# Designing a minibinder for a MoaD/ThiS family protein

The target is a MoaD/ThiS family protein from Gammaproteobacteria.

Target sequence: MIPRPVEITVKLFATLRDFLPEDAKFHAFKVEVSADDSPQEVLDRFNVPRAMSHLVLLNGVYLSLTEREKALFRDGDTLSVWPPVAGG

Starting binder sequence: SAAKAAAKVIKKILSKKQRHQLLSLIGNAPSAIANAGYDKKAAKKIAKKLLKKIRKKFKKKSKKDLNRIEKAMKKAFKAISIETALLTIAQYVQ

In silico complex, binder last:
């Protein structure tokens, strides 16, 4: 049982599509998480390497590295992640 | 690269708080481009709208500073794809 469950949408773009579950649609999937879970904990749970979590938005708002550890989810939230770009 | 140069111009003009606001604006554009199937025409429209949002969001900056940001970003968009340019800018503005 997930304590204090909420449903969020996770979107993994570009090369991060490799971490999408089979039931994902396009770049997105819905997942039930605890309201106490941080965005970083959720991404870790889906095996997204931290080095590949480069641009992270919660409901269109940029999350710094610190904010990814502390931000709280509400039901219906959208978490979007892009990988670093190759090269310089 | 043109995208890294754009990030340097942005860091010179925008405060850390303002850069976080910019990252939110920039981050929403790659999603829109992906949803449009990476159509070049759609990407160009999305970039144009993004540049207008940036100018509106930071209207307290001088017109000269805003022109410098816009010019640098447009140069990056011409050098590589708009999506790649935006993601590179976001990477180096952080």

All structures here are computed, so read every effect on binding as a prediction rather than a measurement.

## Around target Y62 and V85

What does the substitution L23A do in the binder's helix 2?

It is predicted to be very harmful. Binder L23 rests against target Y62, whereas the alanine variant cannot be placed reliably on the target. Alanine is probably too short to supply the same hydrophobic contact.

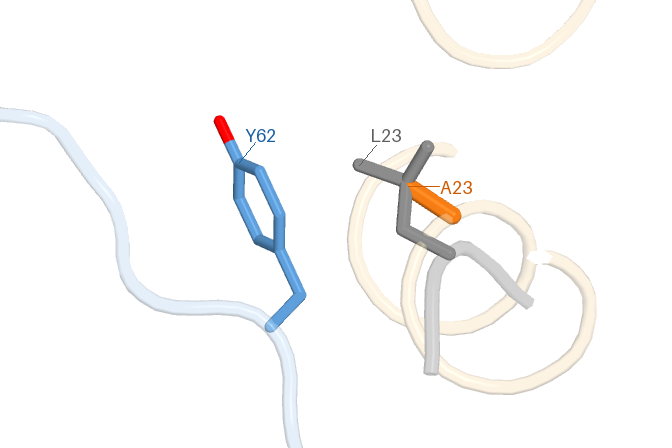
Binder L23A beside target Y62, with the old side chain gray, the new one orange and the target residue blue. The close-ups each come from a single predicted structure, whose polar contacts are dashed; the text goes by what most predictions agree on, which may be fewer bonds.

How does a larger side chain fare at the same position, with L23Y?

Predicted affinity is lower, though the drop is smaller than with alanine. Again no dependable bound arrangement emerges. Together, these rounds suggest that leucine's size and shape suit the space beside target Y62, and L23 stays.

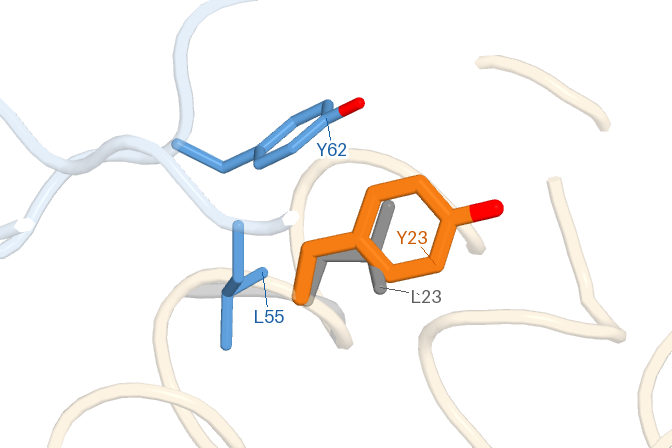
Binder L23Y with target L55 and Y62.

What follows from T84V in the binder's helix 5?

The substitution is predicted to be harmless but brings no gain, so T84 stays. Both side chains only graze target V85, which may be why exchanging a hydroxyl for a methyl group matters little.

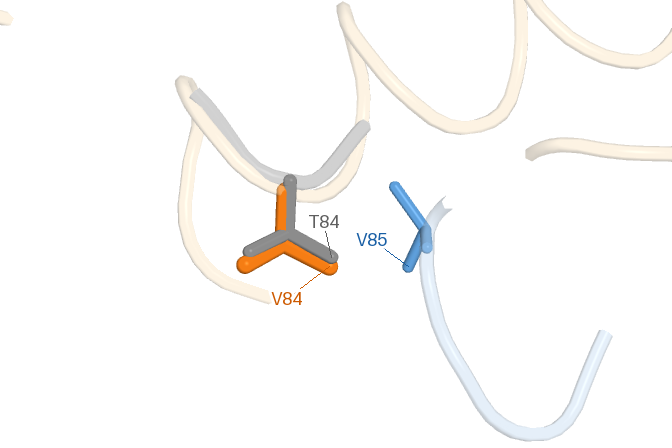
Binder T84V with target V85.

## The target's strands and neighbouring loops

What is the effect of S31E in the binder's helix 2?

The predicted effect is positive, and S31E enters the parent sequence, the design on which later substitutions are made. Serine hardly reaches target F13 and W82, while the longer, negatively charged glutamate forms a salt bridge with target K11 and lies against F13. That pairing plausibly explains the gain. Elsewhere, binder H20 gains hydrogen bonds to target E67 and the Y62 backbone, and binder A34 loses contact with F13.

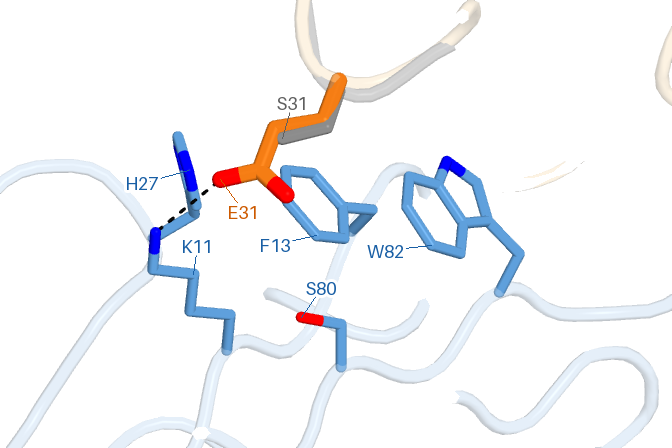
Binder S31E with target K11, F13, H27, S80 and W82.

How does the new parent sequence respond to L87R in helix 5?

Predicted affinity is about the same, and leucine is retained. Arginine keeps leucine's contacts with target W82 and V85, probably through the hydrocarbon part of its side chain. It adds a hydrogen bond to the backbone of target P83, while binder H20 loses its newly gained contacts.

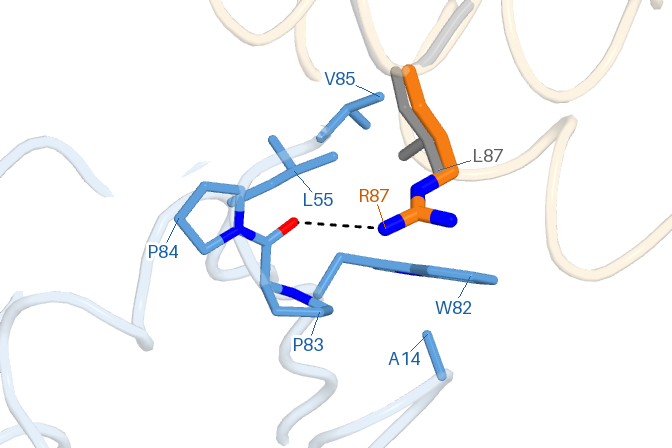
Binder L87R with target residues including W82, P83 and V85.

What happens when E31K reverses a charge in the binder's helix 2?

This is predicted to be harmful, so E31 stays. Lysine lies against target F13 and W82, but the salt bridge with target K11 is gone, as are the extra contacts of binder H20. A positive side chain appears to be a poor partner for the positive K11.

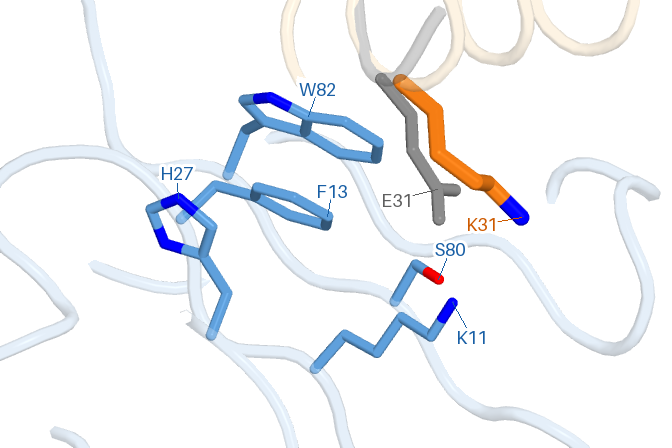
Binder E31K with target residues including K11, F13 and W82.

Does it matter if N28D turns an amide into an acid in the binder's helix 2?

Yes, the predicted effect is negative, and N28 is kept. Asparagine makes a hydrogen bond to the backbone of target G60, whereas aspartate only brushes G60 and target L57. The two are similar in size, so the likely difference is that asparagine's side chain can donate a hydrogen bond and charged aspartate's cannot.

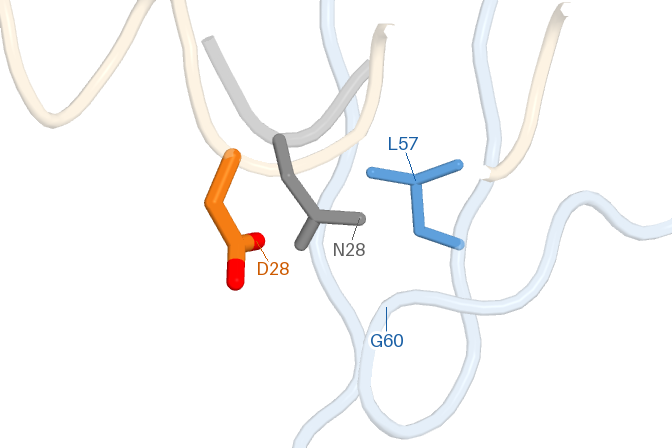
Binder N28D with target L57 and G60.

What does an aromatic ring do at binder position 31, with E31Y?

Predicted affinity is much lower, and glutamate remains. Tyrosine touches target K11, F13 and W82 but forms no salt bridge, and binder H20 again loses its extra contacts. Added packing seems unable to replace the charge pair.

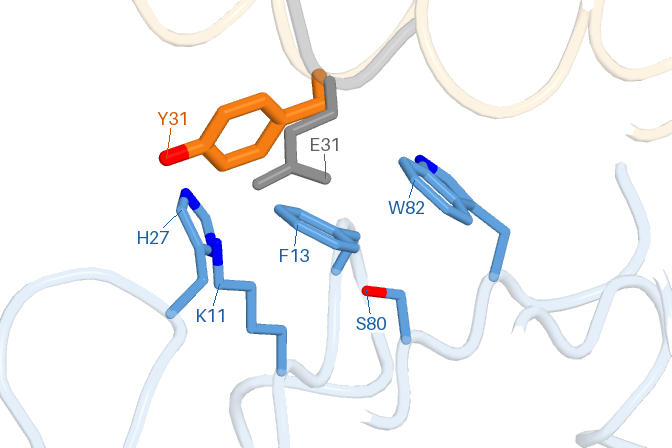
Binder E31Y with target residues including K11, F13 and W82.

How does L23A fare now that the parent sequence carries E31?

It is again predicted to be very harmful. Without leucine against target Y62, the binder's placement is once more uncertain. E31 apparently cannot compensate, and L23 is kept.

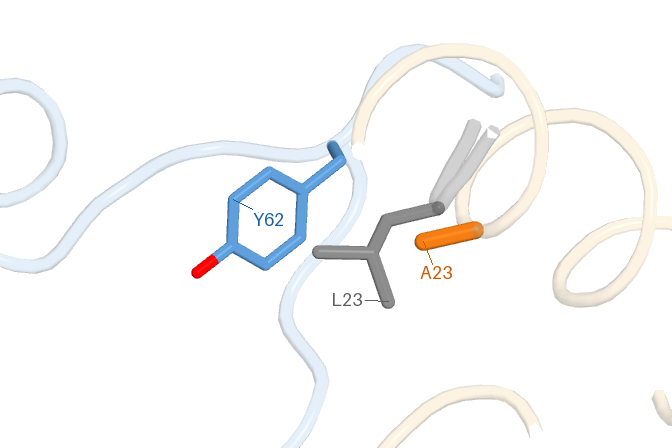
Binder L23A with target Y62.

## Along binder helix 5

What comes of the binder substitution E83M?

It is predicted to be helpful and joins the parent sequence. Glutamate has no consistent contact with the target here, while methionine settles against target W82. A flexible, nonpolar side chain suits tryptophan's broad ring, and this added contact is the likely source of the gain.

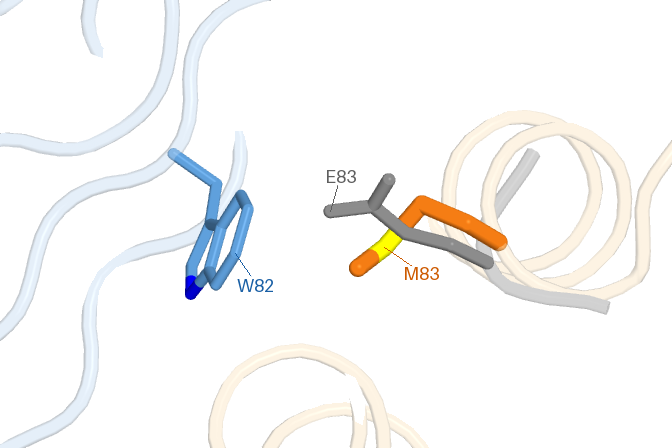
Binder E83M with target W82.

What does A90T do farther along the same helix?

The predicted effect is neutral, so A90 stays. Threonine preserves alanine's contact with target L55 and adds a hydrogen bond to target H54, which also gains one from the backbone of binder Q91. These bonds may only repay the cost of taking polar groups out of water.

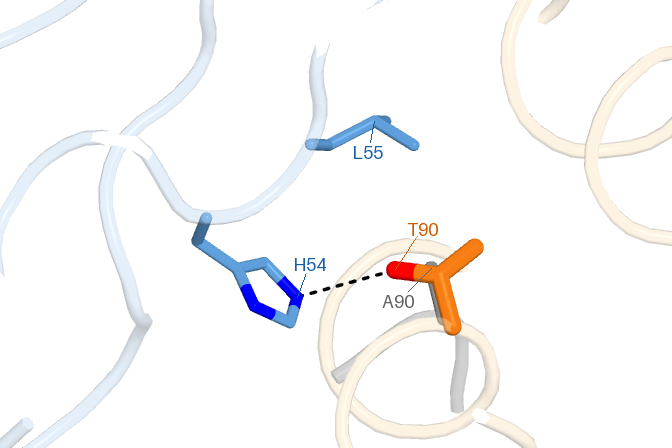
Binder A90T with target H54 and L55.

How does L87F compare with the parent sequence?

Its predicted affinity is much lower, and L87 is retained. Phenylalanine still meets target W82 and V85 and also reaches target L55, but binder Q91 loses contact with target P84. Since the long, flexible arginine is tolerated here, the trouble may be the ring's rigid shape rather than size alone.

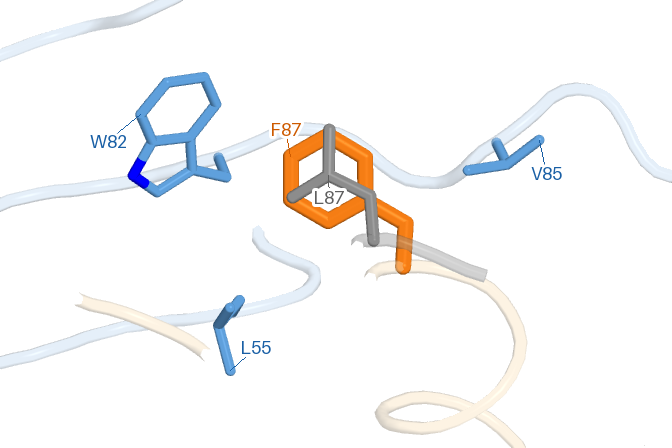
Binder L87F with target L55, W82 and V85.

## Binder helix 2 and the C-terminal loop

What happens with N28H in the binder's helix 2?

The predicted effect is strongly negative, so N28 stays. Asparagine both sits against target G60 and bonds to its backbone, while histidine merely skims it. Binder H20 also loses its extra contacts, although binder L23 gains one with target L55. Histidine can donate hydrogen bonds, so this round and N28D together suggest that the donor's geometry matters too.

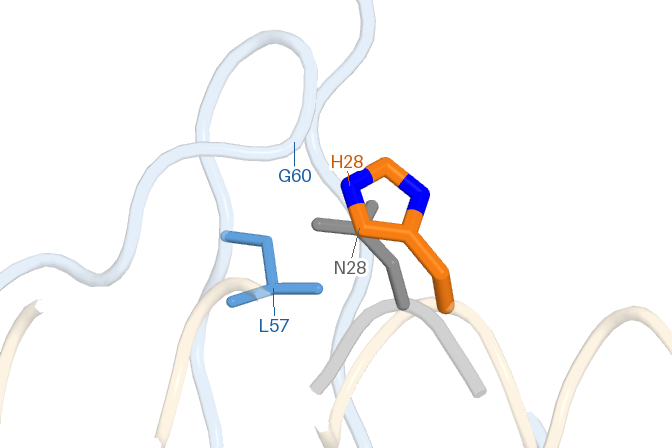
Binder N28H with target L57 and G60.

What is the result of P30L in the same helix?

Predicted affinity is higher, and P30L is carried forward. Both proline and leucine contact target W82, so the contacts that change lie elsewhere. Binder L23 now meets target L55, binder E31 forms a hydrogen bond with target S80, and binder A34 regains target F13. Proline tends to distort helices, and replacing it may let helix 2 seat more closely. Binder H20 loses its extra contacts despite the gain, which suggests they are dispensable.

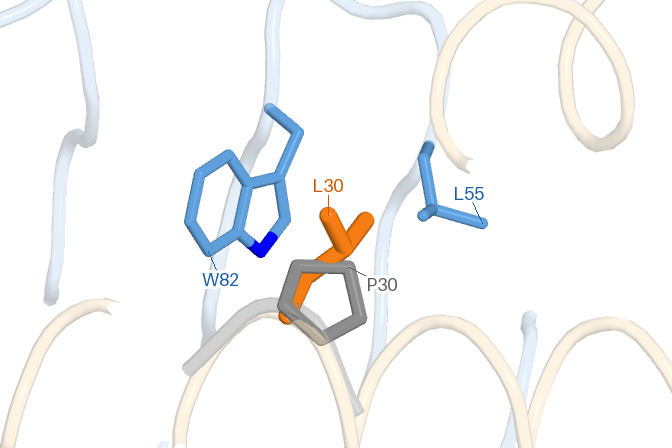
Binder P30L with target L55 and W82.

What does adding a methyl group to helix 2 do, with G27A?

It is predicted to be harmful, and glycine is kept. Binder G27 lies at the edge of contact with target L55, L57 and W82. Alanine presses against L57, but the hydrogen bonds from binder N28 to target G60 and from binder E31 to target S80 disappear. Even a methyl group may be enough to shift the helix.

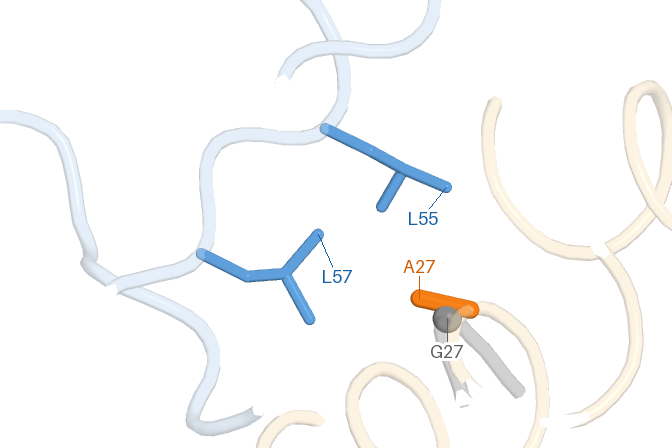
Binder G27A with target L55 and L57.

How does Q94R play out in the loop at the binder's C-terminus?

Predicted affinity is essentially unchanged, and Q94 remains. Arginine keeps the hydrogen bond to the backbone of target H54 and still lies against target Y62. It gives up glutamine's packing with H54 and hydrogen bond to Y62, and brings a positive charge near target R68. The contacts do not explain why this costs so little.

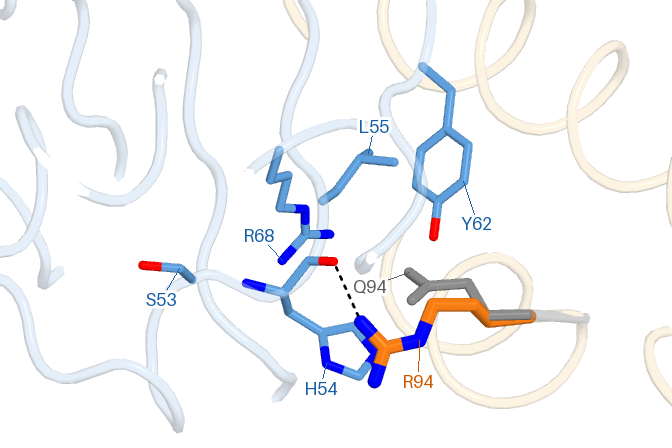
Binder Q94R with target residues including H54, Y62 and R68.

## The whole interface

The best design combines P30L, S31E and E83M. Its predicted affinity is much higher than that of the starting binder, and its interface is modelled with confidence.

Final binder sequence: SAAKAAAKVIKKILSKKQRHQLLSLIGNALEAIANAGYDKKAAKKIAKKLLKKIRKKFKKKSKKDLNRIEKAMKKAFKAISIMTALLTIAQYVQ

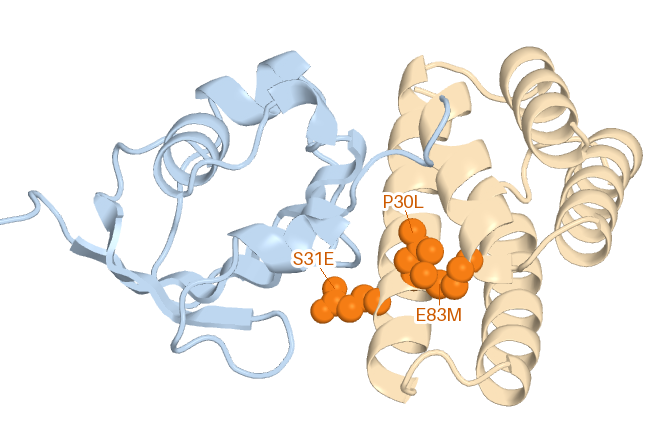
The final complex, with the target pale blue, the binder pale orange and the side chains changed by P30L, S31E and E83M as orange spheres.

The predictions favor a binder that covers the target's aromatic residues with nonpolar side chains of moderate size. Binder L23 lies against target Y62 and L55, while binder L30, M83 and L87 gather around target W82. Position 87 also accepts arginine, without benefit.

Among polar residues, they favor glutamate at binder position 31, which pairs with target K11, and asparagine at 28, which bonds to the backbone of target G60. Glycine at 27 appears to leave room for this close approach. Binder H20, S24, A34 and Q91 also contribute contacts, but no round tests them.

The predictions argue against alanine or tyrosine at binder position 23, alanine at 27, aspartate or histidine at 28, lysine or tyrosine at 31, and phenylalanine at 87. The substitutions tried at 84, 90 and 94 make little difference. Overall, they favor adding nonpolar contact around target W82 while preserving the leucine beside Y62, the salt bridge to K11 and the hydrogen bond to G60.